User: The target is the bacterial nucleoid-associated protein HCH52_08305.

Target sequence: MGGFPGGNMNQLLQQAQKMQKDMAKAQEELANMVVEASSGGGLVTCRMNGEHQLTELQINPEALNAEDAEMLQDAIITAVNEASHKLAAASEEKLGQFGALAKGL

Starting minibinder: PSVAEEIDRHLRRAARVLRRLGRRFEEATSVEEIEEIIAGLRELQEETAEALVAALMEGDEERAEKLIAVLIDAAFMIERSKAKREEVARRERQ

Co-folded model of the target and the binder:
Amino acid sequence: MGGFPGGNMNQLLQQAQKMQKDMAKAQEELANMVVEASSGGGLVTCRMNGEHQLTELQINPEALNAEDAEMLQDAIITAVNEASHKLAAASEEKLGQFGALAKGL
Amino acid sequence: PSVAEEIDRHLRRAARVLRRLGRRFEEATSVEEIEEIIAGLRELQEETAEALVAALMEGDEERAEKLIAVLIDAAFMIERSKAKREEVARRERQ
């Protein structure tokens, strides 16, 4: 039972090549993404690209004072971490299937 | 010591902390160790945000950019640590 599958190895090679091409395309799309996050009701807004570079950080200038320093610190952390979380979620959505497949290879 | 000197000292310390936590992250095999790494990263973020506000109040844009980079590196490592924590937690339940 079970013969020697003459074309099975070629199909596996084609599947691996397609997966590599699809993964490269997904990585390129992620690298070109820009996400935006805000915190403190708009007190801090940031934009982060897929290379994990903050391309914009906007802070309400009236928040730059000693009385609100702790709230501003927390708002900055929240905005940066939310932007990072959005990028991580997008990466899992686009690349998660390839991670499981790569482990199988 | 000036604000700039305090920030430069923090930036040097932050680089060492990120390298140490990064190595611990690569070697971590338990949920407890990964949670300690996340806590260390969050503590670094708090200290870095304090330095960042000080830099912004001084109008020191160059140092503010370096401090922002530290916040981003820590945030990215937190997300990676969360993913590894989930993987390790799944193995520990088996």

Reply: Every structure and binding outcome here is predicted, not measured.

User: Binder Met57 grazes target Ala66. Is M57E a predicted improvement over the parent sequence?

Reply: No, a step backward. The mutant has no reliable modelled placement, perhaps because glutamate is repelled by the target's nearby Glu67 and Asp68.

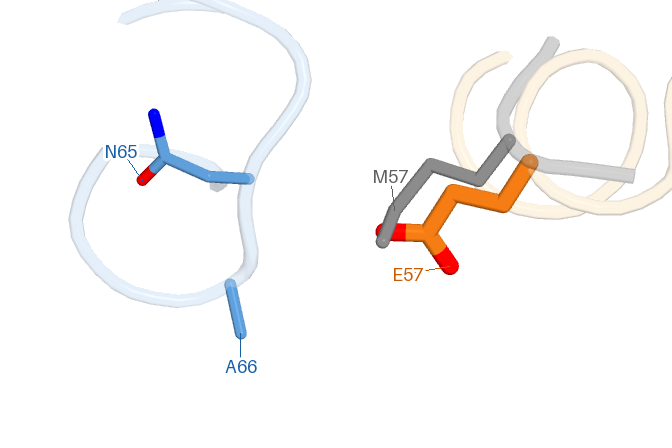
M57E overlaid on the parent pose near target Asn65 and Ala66, with the old side chain gray, the new one orange and target residues blue. The close-ups each come from a single predicted structure, whose polar contacts are dashed; only those that persist from model to model count as bonds in the text.

User: Binder Glu65 has no consistent target contact. Is E65R likely to gain or lose affinity?

Reply: Likely to lose it. The binding arrangement is uncertain, and direct contacts don't explain the loss.

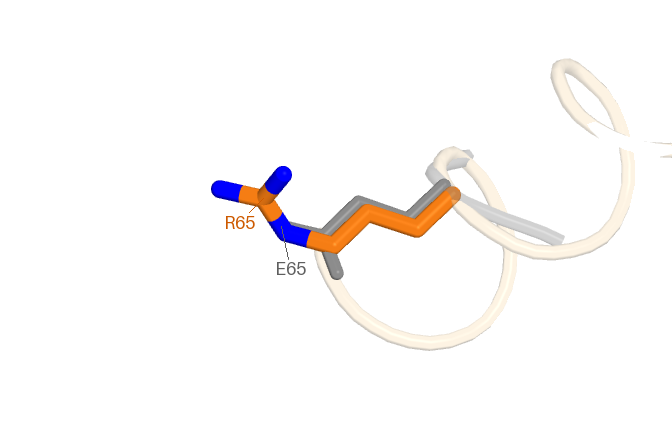
E65R, with no target residue close enough to draw.

User: Binder Ala75 rests against target Asn81. Is A75Q expected to stick better?

Reply: No, predicted binding is worse. No clear complex emerges; glutamine may be too large for the space alanine occupies.

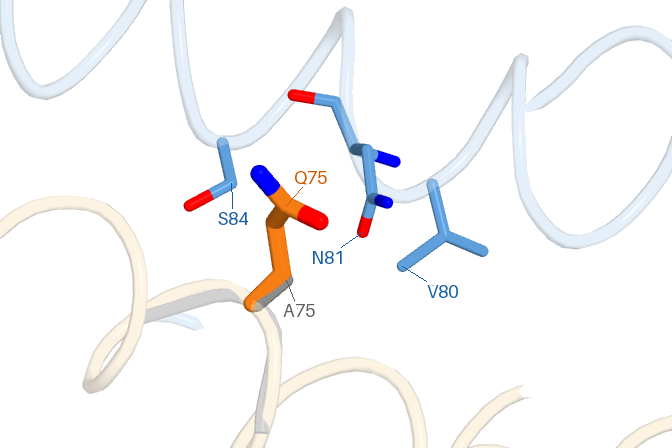
A75Q overlaid on the parent pose, with target Val80, Asn81 and Ser84.

User: Binder Gln45 touches target Ile77 and hydrogen-bonds to Asn81. Is Q45S an upgrade?

Reply: No, a predicted downgrade. The mutant cannot be placed with confidence. Serine is polar, but probably too short to reach Asn81.

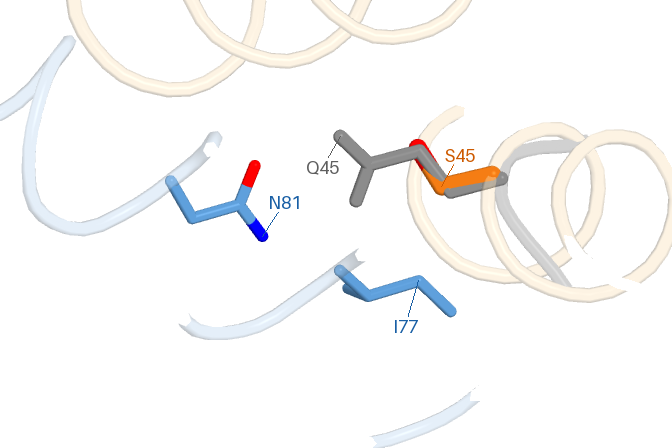
Q45S overlaid on the parent pose, with target Ile77 and Asn81.

User: Does Q45L, at that same contact with Ile77 and Asn81, improve on the parent sequence?

Reply: No, it is a modelled step backward, with no dependable binding geometry. Leucine might suit the nonpolar Ile77, but its side chain cannot hydrogen-bond to Asn81.

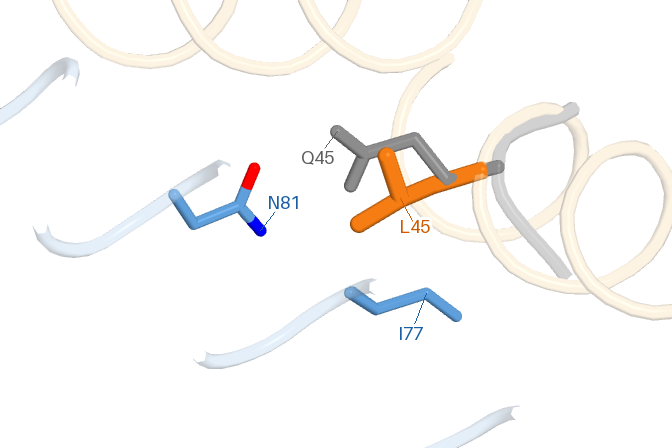
Q45L overlaid on the parent pose, with target Ile77 and Asn81.

User: Binder Ala49 nestles against target Gln73 and Ile77. Assess whether A49L is likely to gain or lose affinity.

Reply: Likely to lose affinity. Its placement is unresolved, and the bulkier leucine plausibly wedges the binder and target helices apart.

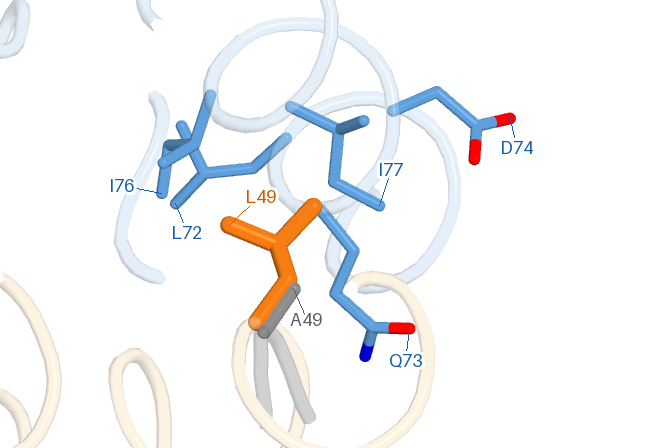
A49L overlaid on the parent pose, with target Leu72, Gln73, Asp74, Ile76 and Ile77.

User: Binder Glu50 lies against target Gln73. Is E50D predicted to bind more tightly?

Reply: No, computed binding weakens, and no convincing arrangement appears. Aspartate keeps the negative charge on a shorter side chain, which may reach Gln73 less well.

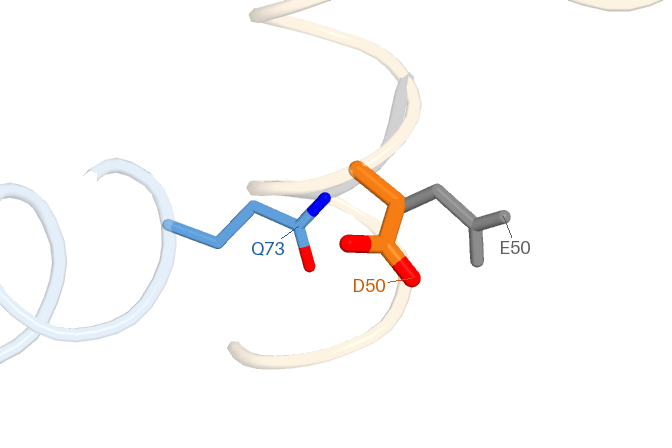
E50D overlaid on the parent pose, with target Gln73.

User: Is E50R, replacing the same glutamate beside Gln73, an upgrade?

Reply: Yes, a large predicted upgrade, and this mutant becomes the parent sequence. Arg50 still touches Gln73, so the partner alone doesn't explain it. The target's Glu70 and Asp74 flank that spot, and a positive charge probably suits them better than a negative one.

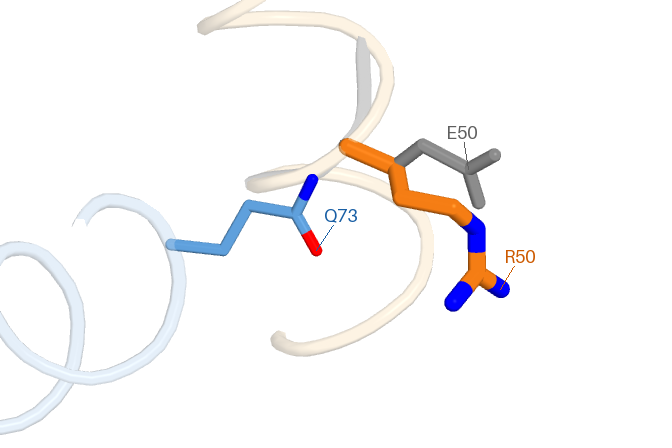
E50R beside target Gln73.

User: Binder Phe76 now contacts target Met48, His52, Ser84 and Leu87. Is F76Y an improvement?

Reply: No, it is predicted to be on par, so Phe76 stays. Tyr76 keeps only His52, while binder Val53 loses target Gln73 and binder Met57 loses target Asn65. The shared aromatic ring may suffice, though it is unclear why those losses cost so little.

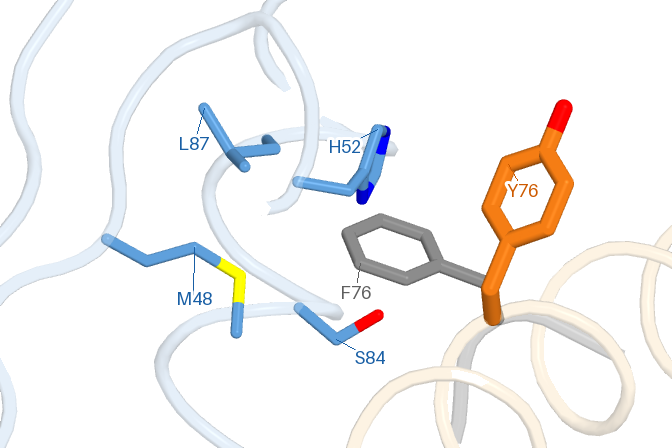
F76Y with target Met48, His52, Ser84 and Leu87.

User: Binder Glu79 meets target Ser84, His85 and Ala88, hydrogen-bonding to His85. Should I expect E79R to gain or lose affinity?

Reply: Expect a large loss. The binder has no trustworthy position on the target. Arginine is longer, oppositely charged and cannot replace glutamate as a hydrogen-bond acceptor, which likely breaks the link to His85.

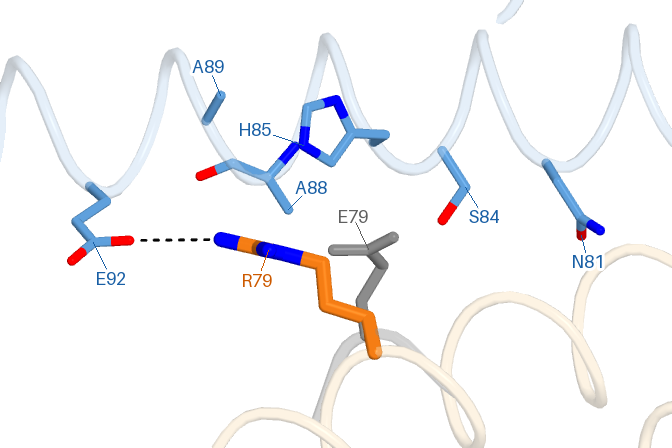
E79R with target residues including Ser84, His85, Ala88 and Glu92.

User: Binder Leu67 makes no lasting contact with the target. Is L67N expected to stick better?

Reply: Yes, predicted binding improves, and the substitution joins E50R in the parent sequence. Asn67 has no steady partner on the target either, so the contacts offer no explanation; the effect may be indirect.

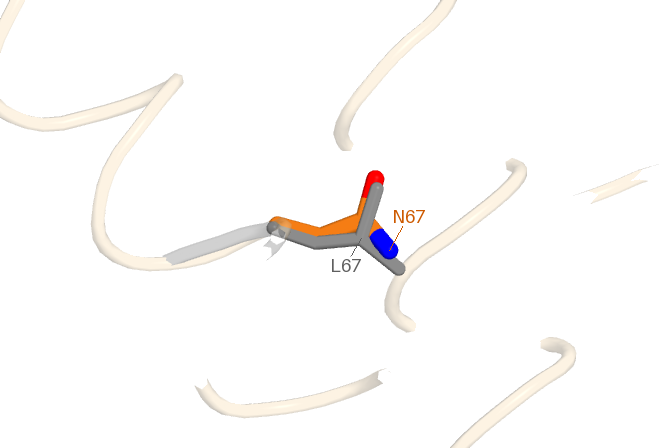
L67N, with no target residue near enough to show.

User: Binder Gln45 still contacts target Ile77 and hydrogen-bonds to Asn81. Is Q45T an upgrade?

Reply: No, a steep predicted downgrade. Thr45 keeps the Ile77 contact but loses the hydrogen bond, suggesting that reaching Asn81 is much of glutamine's value.

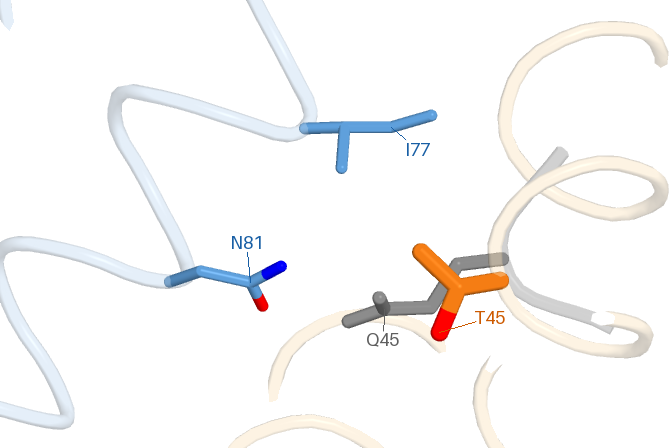
Q45T with target Ile77 and Asn81.

User: Binder Met57 now leans on target Asn65. Is M57L an improvement over the parent sequence?

Reply: Yes, a predicted improvement, carried forward with E50R and L67N. Leu57 touches target Leu64 as well as Asn65, and binder Val53 gains target Ala69. Branched, nonpolar leucine seems to fit this target loop more snugly.

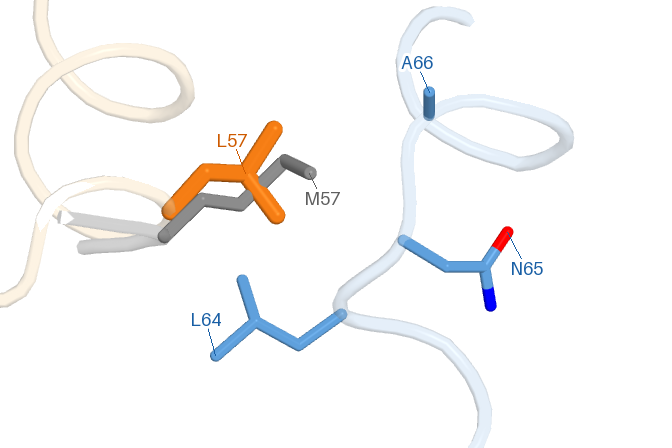
M57L with target Leu64, Asn65 and Ala66.

User: In this parent sequence, binder Phe76 still touches target Met48, His52, Ser84 and Leu87. Is F76Y likely to gain or lose affinity here?

Reply: Likely neither; affinity probably holds, and the parent sequence is unchanged. Tyr76 again retains only His52, and its hydroxyl appears to bring no net benefit.

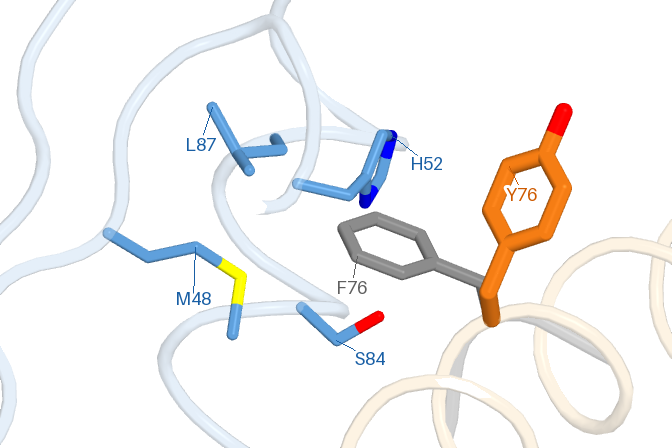
F76Y beside target Met48, His52, Ser84 and Leu87.

User: Binder Leu56 sits against target Leu64. Is L56V predicted to strengthen binding?

Reply: No, modelled binding is far worse. Val56 only brushes Leu64, so valine is probably too short to maintain this hydrophobic contact.

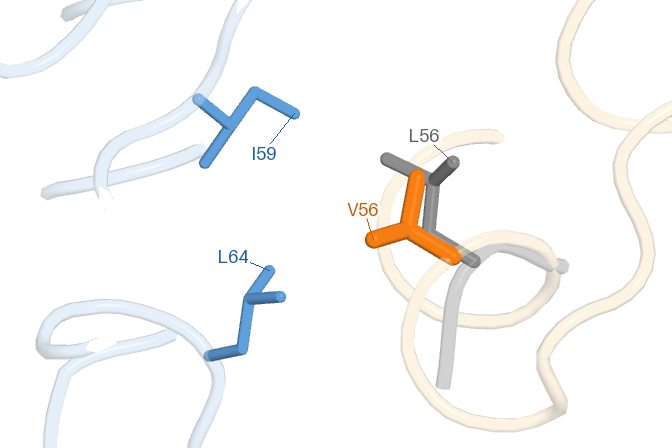
L56V with target Ile59 and Leu64.

User: Is Q45V an upgrade over the binder glutamine that spans target Ile77 and Asn81?

Reply: No, a major predicted downgrade, leaving the binder's placement in doubt. Like serine, leucine and threonine, valine presumably fails to supply both the reach and the polar tip needed for Asn81.

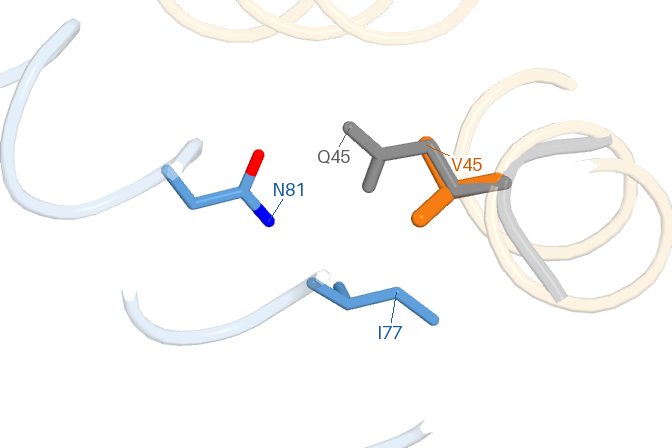
Q45V overlaid on the parent pose, with target Ile77 and Asn81.

User: Which design comes out best, and what does this target want?

Reply: E50R/M57L/L67N has a confidently modelled interface and is predicted to bind far better than the starting design.

Its sequence is: PSVAEEIDRHLRRAARVLRRLGRRFEEATSVEEIEEIIAGLRELQEETARALVAALLEGDEERAEKNIAVLIDAAFMIERSKAKREEVARRERQ

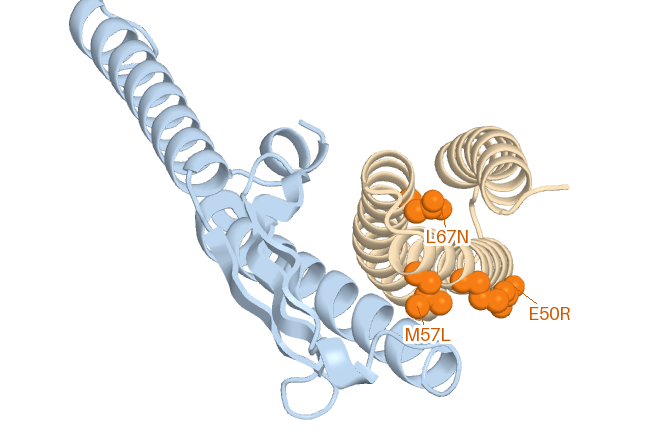
The whole final complex, with the target pale blue, the binder pale orange and the E50R/M57L/L67N side chains as orange spheres.

The predictions favor hydrophobic contacts along the binder's second and third helices, supported by hydrogen bonds from Gln45 to target Asn81 and from Glu79 to target His85. They favor small alanines at binder positions 49 and 75, arginine at 50 near the target's acidic stretch, and leucines at 56 and 57 against target Leu64. Phenylalanine and tyrosine serve about equally at 76, and asparagine is preferred to leucine at 67 despite having no steady target contact.

Binder Leu52, Val53, Ile68 and Ile72 cover nonpolar target residues, including Met48, Leu54, Leu57, Leu72 and Ile76, although no substitution tests them.

The predictions argue against replacing the binder's Gln45 with a short or nonpolar residue, enlarging Ala49 or Ala75, shortening Leu56, placing an acidic residue at 50 or 57, or swapping Glu65 or Glu79 for arginine.